# Designing a minibinder for COP9 signalosome subunit 8

This site poses a problem of mixed chemistry: hydrophobic leucine and phenylalanine side chains sit among glutamates, lysines and arginines. A binder has to cover the nonpolar patches without stranding the neighboring charges away from water.

The target is COP9 signalosome complex subunit 8 from Eumalacostraca: MAEVDYNKLGEELEKQELDAPNGVPPAHVYEQLLTIYLLQNDLTAAKFLWKRIPSSTKSATPELAHIWEVGQHLWQRDLPAVYTALAHEWSPTVKEIMKALHEHVRNRAVELVGRAYTSIRADDFAQLVGMSVEEAVTLARGHGWGYDEPTCMILPVPKTPQPHAPTPSEEQLRRLADYVSFLEN

The starting binder is a 63-residue miniprotein with two helices: MSEREREREREKEEIREMFVRQIERIKEEAKKNPGISEEEVFQAAKLFRNIYDILLLLIDDDQ

This is the structural model for those sequences.
């Protein structure tokens, strides 16, 4: 299936926000952009966006608070709470982006477990990937990991780590730090 | 809405108006110089949005 380019969509939404009359775009711009920042794991950009959304827009658009709840749990690295918040019935505006976010969170959890554990209890792994124990064991086997049935332990196989690329907001914050230093003088 | 929240929202509105004016100035300056691309205008506007975000952080008491 062709992959949607959420980075391009995010930039288009940023342009719409920057071009908005009086600096306040339609609510769907905020909804989609906030969700895309979460998908990109750019929690700094998500937090800044949440802070700049006017209170009137937040009051008129309850979906924004539901999206930000996911972001708050991601900030806290509380994966079970993230999966609970993702179970919300999303509007069509963000539904497909939220499906992608759910998969992305799960995939990052699997990668973390594969790097961090030589063994992990199946019920603990199930909580980290937001699945039933049976589904989590099936997922682990699909990744080529072992399962020791007498102990109920999943046995991850280490993967080559992927290098971290800077997020867009990390680059912008670096530039802003220079500007703020200039203003203090 | 509490009185403190109303004052905070008023401050955010003032900063938003300042930000909108800076975006308009960037766009007008780009019209005077045909060598400035739309992408360069967009990137400059994002830098000013970063300043706006920092000012909002200071208002919200960094909690």
């Amino acid at each position: 299936m062709a992959e949607v380019d959420y980075n391009k969509l995010g930039e288009e939404l940023e342009k719409q926000e920057l071009d908005a009359p009086n600096g306040v775009p339609p609510a769907h711009v905020y909804e989609q952009l906030l969700t895309i920042y979460l998908l990109q794991n750019d929690l700094t950009a998500a937090k800044f966006l949440w802070k700049r959304i006017p209170s009137s827009t937040k009051s008129a658009t309850p979906e924004l608070a539901h999206i930000w709840e996911v972001g708050q749990h991601l900030w806290q690295r509380d994966l079970p709470a993230v999966y609970t918040a993702l179970a919300h019935e999303w509007s069509p505006t963000v539904k497909e982006i939220m499906k992608a976010l759910h998969e992305h969170v799960r995939n990052r959890a699997v990668e973390l477990v594969g790097r961090a554990y030589t063994s992990i209890r199946a019920d603990d792994f199930a909580q980290l990937v937001g699945m039933s124990v049976e589904e989590a064991v099936t997922l682990a086997r699909g990744h080529g990991w072992g399962y020791d049935e007498p102990t109920c332990m999943i046995l991850p196989v280490p993967k080559t780590p992927q290098p971290h690329a800077p997020t867009p907001s990390e680059e912008q914050l670096r530039r802003l730090a220079d500007y703020v230093s200039f203003l203090e003088n | 809405m509490s009185e403190r929240e109303r004052e905070r929202e008023r401050e955010k509105e003032e900063i938003r108006e300042m930000f909108v004016r800076q975006i308009e100035r960037i766009k007008e300056e780009a019209k005077k110089n045909p060598g400035i691309s739309e992408e360069e205008v967009f990137q400059a506007a994002k830098l000013f949005r970063n300043i706006y975000d920092i000012l909002l952080l200071l208002i919200d008491d960094d909690q």

All structures and binding effects here come from prediction, not laboratory experiments. Mutations are always in the binder, and each variant is compared with the parent sequence, meaning the best design so far.

## Y52→E, D53→V and I54→W

In the binder's second helix, Y52 rests against target R52, D53 forms a salt bridge with that arginine while touching target F48, and I54 meets target L176. The variant is predicted to bind much more weakly. No reliable bound arrangement emerges; lost charge pairing and a bulky tryptophan are both plausible causes.

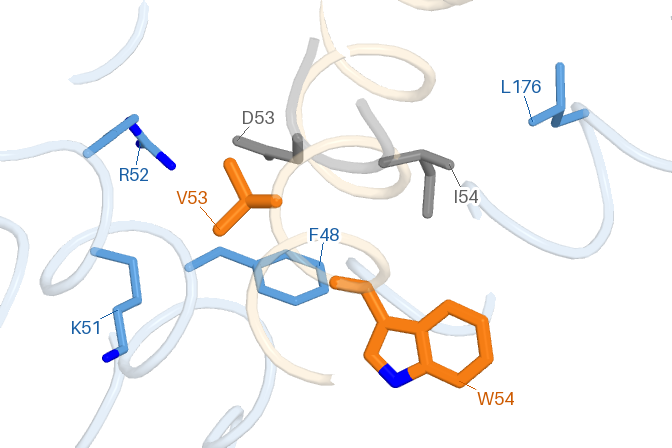
D53→V and I54→W near target F48, K51, R52 and L176, with old side chains gray, new ones orange and target residues blue. Dashes in these pictures mark polar contacts in a single prediction; the text follows the consensus of the predictions, so the two can differ.

## E9→D and F42→Y

E9, in the first helix, hydrogen-bonds to target S55. F42, in the second, lies across target E14, K15 and L18. This pair scores below the parent sequence. D9 keeps the hydrogen bond but loses the packing, while Y42 keeps its neighbors and adds a hydrogen bond to E14. That bond may not repay the cost of taking a hydroxyl out of water.

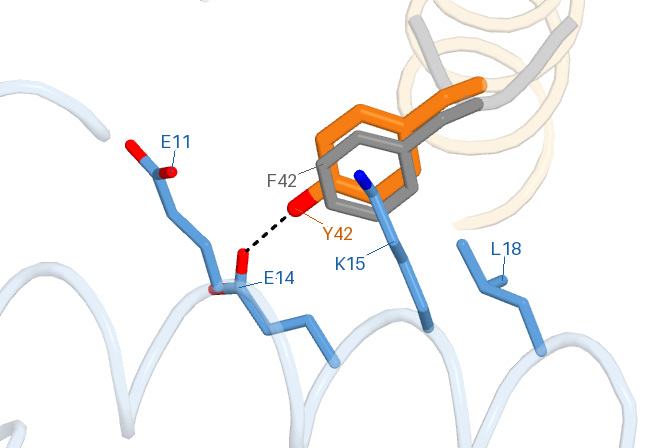
F42→Y beside target E11, E14, K15 and L18.

## R16→K, F42→H, K46→Y and L57→F

R16 hydrogen-bonds to the backbone of target R52 and touches target P54. F42 covers target L18, K46 pairs with target E14, and L57 leans on target K51. The variant comes out far behind in the prediction, with no dependable placement. Disturbing both residues that meet E14 could contribute.

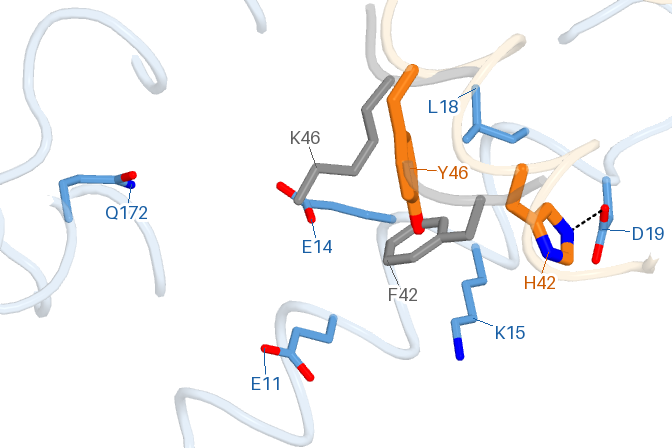
F42→H and K46→Y around target E14, K15 and L18.

## E9→K, R49→M, N50→I and I54→N

E9 and N50 hydrogen-bond to target S55 and Q172, respectively, and I54 touches target L176. R49 forms salt bridges with target E14 and E17. Predicted binding is far worse, and the binder's position is uncertain. Methionine cannot replace arginine's charge, and asparagine suits a leucine neighbor poorly, though neither effect is isolated.

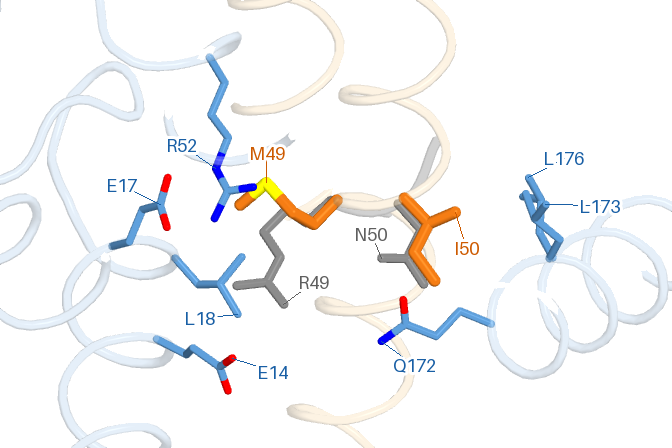
R49→M and N50→I near target E14, E17, R52 and Q172.

## E9→Q, F42→K, I51→F and D53→L

The original residues meet different parts of the target: E9 at S55, F42 around L18, I51 at Y179, and D53 at F48 and R52. The variant scores far below the parent sequence and has no trustworthy docking. One possible cause is a lysine placed beside target K15, where a neutral ring used to lie.

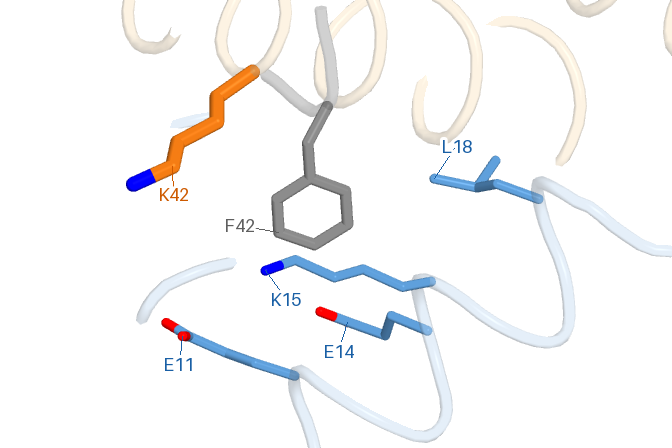
F42→K laid onto the parent's pose, with target E11, E14, K15 and L18.

## V20→I, A45→G, R49→H and N50→Q

V20 touches target loop residue N22, and A45 touches target L18. R49 pairs with target E14 and E17, while N50 bonds to target Q172. Binding is predicted to be much weaker, with no settled complex. Histidine lacks arginine's reach and dependable charge, and glycine may loosen the helix.

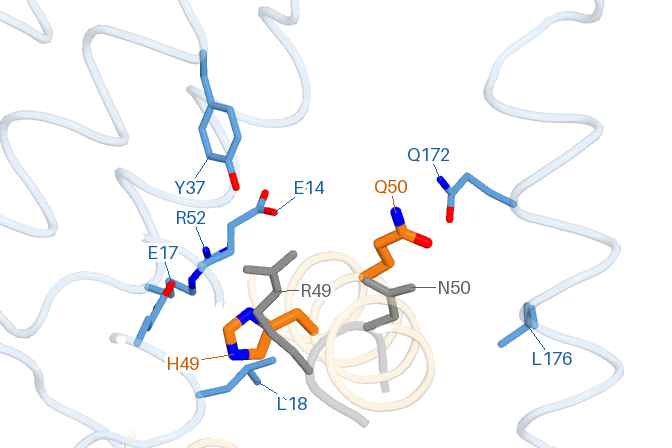
R49→H and N50→Q near target E14, E17, R52 and Q172.

## K12→Q, V20→H, D53→M and L56→D

K12 grazes target K51, V20 meets target N22, and both D53 and L56 contact target R52. The combination comes out behind in the prediction. Its placement is too uncertain to show whether the new aspartate replaces the charge pairing lost at position 53.

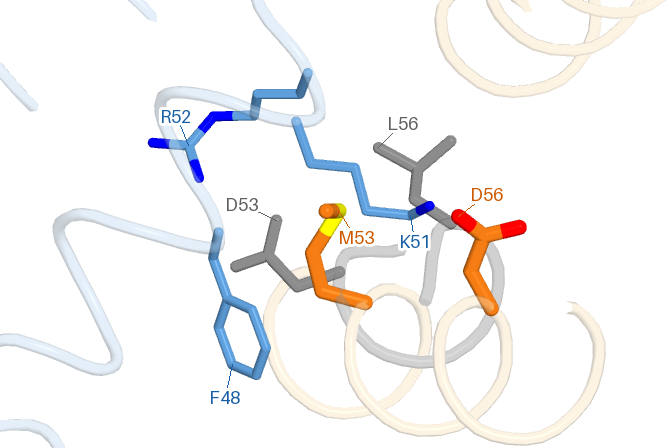
D53→M and L56→D beside target F48, K51 and R52.

## K12→W and V20→N

Both sit in the first helix, with K12 just reaching target K51 and V20 against target N22. This variant is predicted to bind far worse. Without a credible complex the cause stays open: tryptophan may crowd the interface, or asparagine may fit the loop less well than valine.

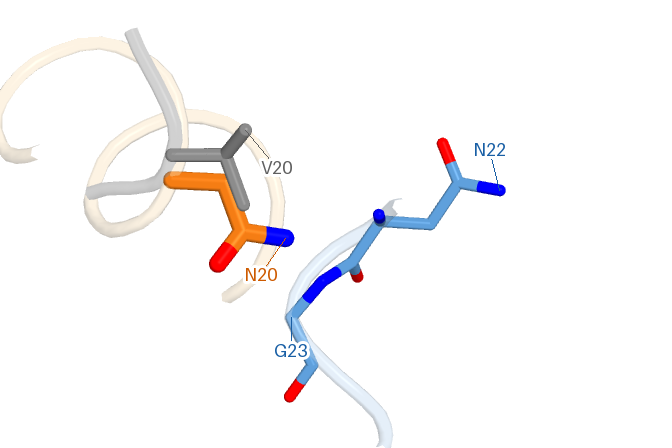
V20→N laid onto the parent's pose, beside target N22 and G23.

## I23→V and A45→Q

These residues approach target L18 from different helices, I23 only lightly and A45 more fully. The variant is predicted to bind more tightly and becomes the parent sequence. V23 and Q45 both sit against L18, and F42 now also reaches target E11, although E9's hydrogen bond and some packing by R49 and L57 disappear. A better fit around the leucine is a reasonable inference, with credit going to the pair.

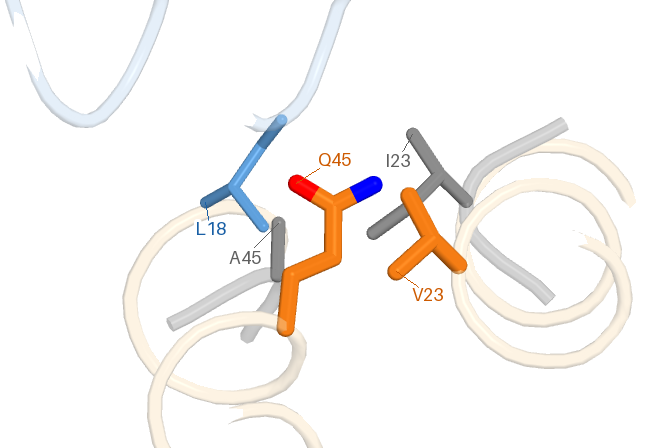
A45→Q and I23→V around target L18.

## R21→G, Y52→F and D61→N

Y52 lies against target R52, whereas R21 and D61 have no lasting contact with the target. The variant scores above the parent sequence, so all three mutations carry forward. None of the new residues contacts the target consistently. R49 gains a salt bridge to target E17 and loses a hydrogen bond to target Y37, while V23 slips off L18. These contacts do not clearly explain the gain.

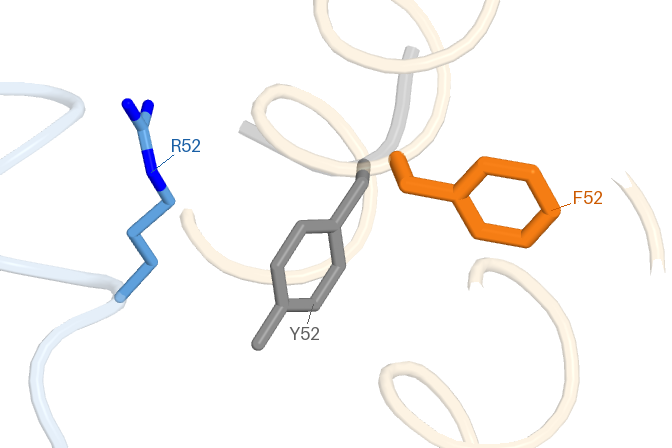
Y52→F near target R52.

## L47→M and R49→A

L47 only brushes target Q172 and R175. R49 pairs with target E17 and lies against target R52 despite their like charges. In the prediction this variant falls far behind, with no reliable binding position. Since L47 is peripheral, losing arginine is the likelier cause, consistent with the methionine and histidine variants at position 49.

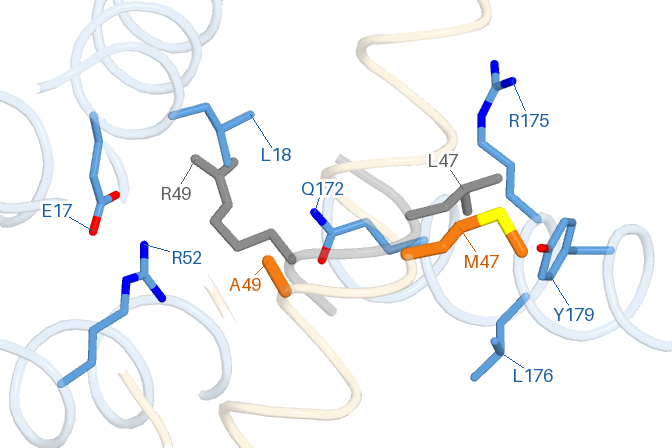
R49→A and L47→M near target E17, R52, Q172 and R175.

## F42→R and Q43→R

F42 spans target E11, E14, K15 and L18, while Q43 skims target Q172. The variant is predicted to bind more weakly. R42 trades the ring's packing for a salt bridge to target D19, and R43 makes slight contact with target R175. The new ion pair probably cannot make up for the broad nonpolar contact lost.

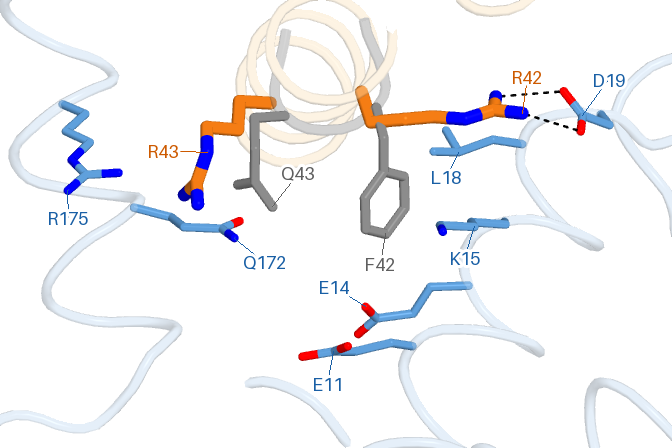
F42→R and Q43→R with target E14, L18, D19 and R175.

## I36→L, F48→Y and D53→S

The binder's loop residue I36 and its own F48 make no persistent target contacts. D53 touches target F48 and pairs with target R52. This set scores below the parent sequence. S53 still touches F48 and now hydrogen-bonds to R52, L36 and Y48 stay out of the interface, and F19 loses target L18. The cost could lie in the lost charge or in altered packing within the binder.

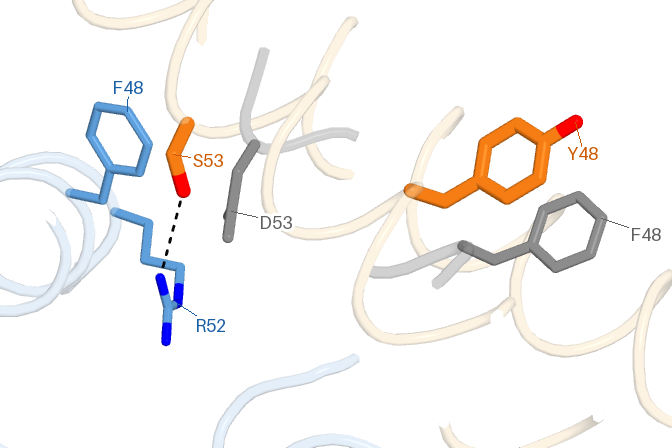
D53→S and F48→Y near target F48 and R52.

## D53→S and L57→I

Both D53 and L57 touch target F48, and D53 also has its salt bridge to target R52. Predicted binding is about unchanged, and the parent sequence stays. S53 again hydrogen-bonds to R52, while I57 reaches target F48 and K51. Serine can therefore be tolerated, which suggests that I36→L or F48→Y caused the previous decline, unless isoleucine compensates here.

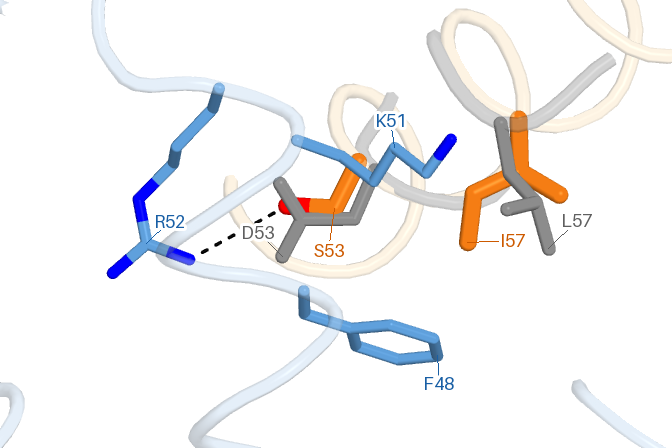
D53→S and L57→I beside target F48, K51 and R52.

## K12→R, F19→Y, K46→L and D60→T

K12 lightly contacts target K51, and F19 rests on target L18. K46 and D60 form salt bridges with target E14 and K51, respectively. The variant is predicted to bind far worse. R12 has no regular partner, Y19 and T60 keep only glancing contacts, and L46 turns to L18. Losing the charge opposite E14 and loosening the ring at position 19 may both contribute.

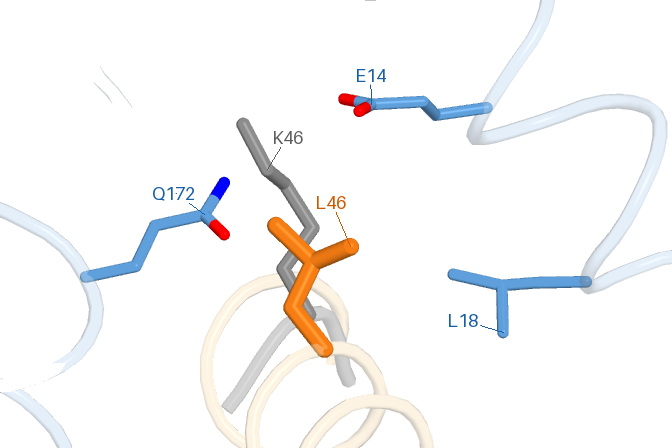
K46→L near target E14, L18 and Q172.

## V20→I, F42→Y and Q45→N

V20 meets target N22, while F42 and Q45 help cover target L18. The variant scores far below the parent sequence. The binder shifts: I20 adds target G23, but Y42 loses target E11 and E14, and the shorter N45 hardly reaches L18. F19's packing and K46's salt bridge also vanish. Even conservative substitutions can apparently disrupt the fit around this leucine.

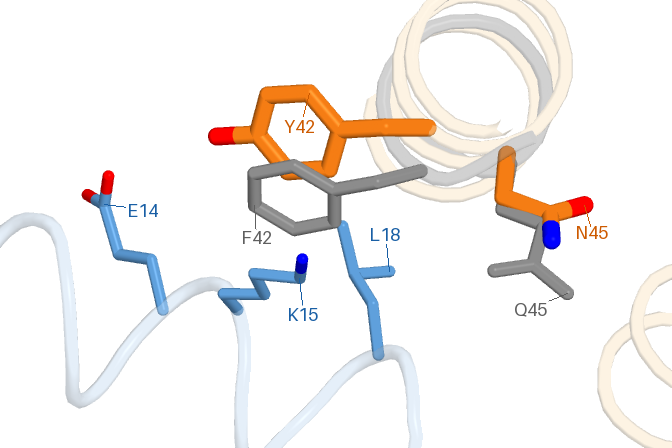
F42→Y and Q45→N with target E14, K15 and L18, the old binder laid onto the new pose.

## E17→V, N50→T, D60→Y and D62→K

The binder's E17 and D62 have no stable target partners. N50 brushes target Q172, L173 and L176, and D60 pairs with target K51. The variant comes out ahead in the prediction, and all four mutations are kept. Y60 only grazes K51, and the other new residues make no regular contact. Elsewhere, E9 and K12 gain hydrogen bonds to the backbone of target S55 and I53, respectively, while R16 and I51 lose some packing. The benefit may be indirect, perhaps through a reseated first helix.

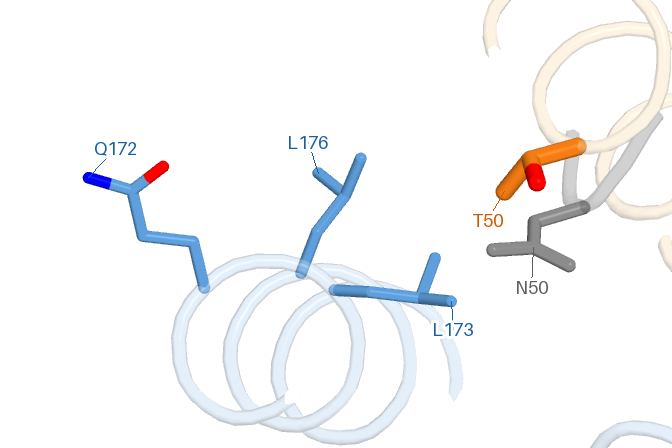
N50→T near target Q172, L173 and L176.

## The resulting design

The best design carries E17→V, R21→G, I23→V, A45→Q, N50→T, Y52→F, D60→Y, D61→N and D62→K. It is predicted to bind far better than the starting binder, with a confidently modelled interface.

Its sequence is: MSEREREREREKEEIRVMFVGQVERIKEEAKKNPGISEEEVFQAQKLFRTIFDILLLLIYNKQ

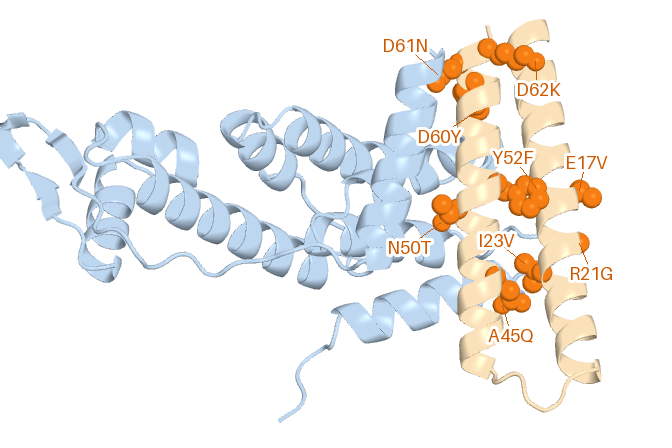
The final complex, with the target pale blue, the binder pale orange and side chains that differ from the start as orange spheres.

## What this target wants from a binder

The predictions favor close packing around target L18, supplied by binder F19, F42 and Q45. Position 42 appears to want phenylalanine, since every variant with a more polar or charged residue there scores lower. Around this patch, they favor complementary charges: binder K27 opposite target D19, K46 opposite E14, and a long, positive R49 opposite E17.

In the first helix, binder E9 and K12 provide hydrogen bonds around target residues 51 to 55, while R16 and a compact V20 meet the loop at target residues 22 to 24. In the second, the favored design has aliphatic I54 against target F48 and L176, and L56 against target K51 and R52. Binder position 53 seems to suit a small polar partner for target R52, aspartate or possibly serine, and the salt bridge from position 60 appears dispensable.

The predictions argue against replacing F42, removing the positive charge at 46 or 49, putting a nonpolar residue at 53, or exchanging V20 or I54 for something larger or polar. Because mutations always came in groups, these preferences rest on recurring patterns rather than isolated effects.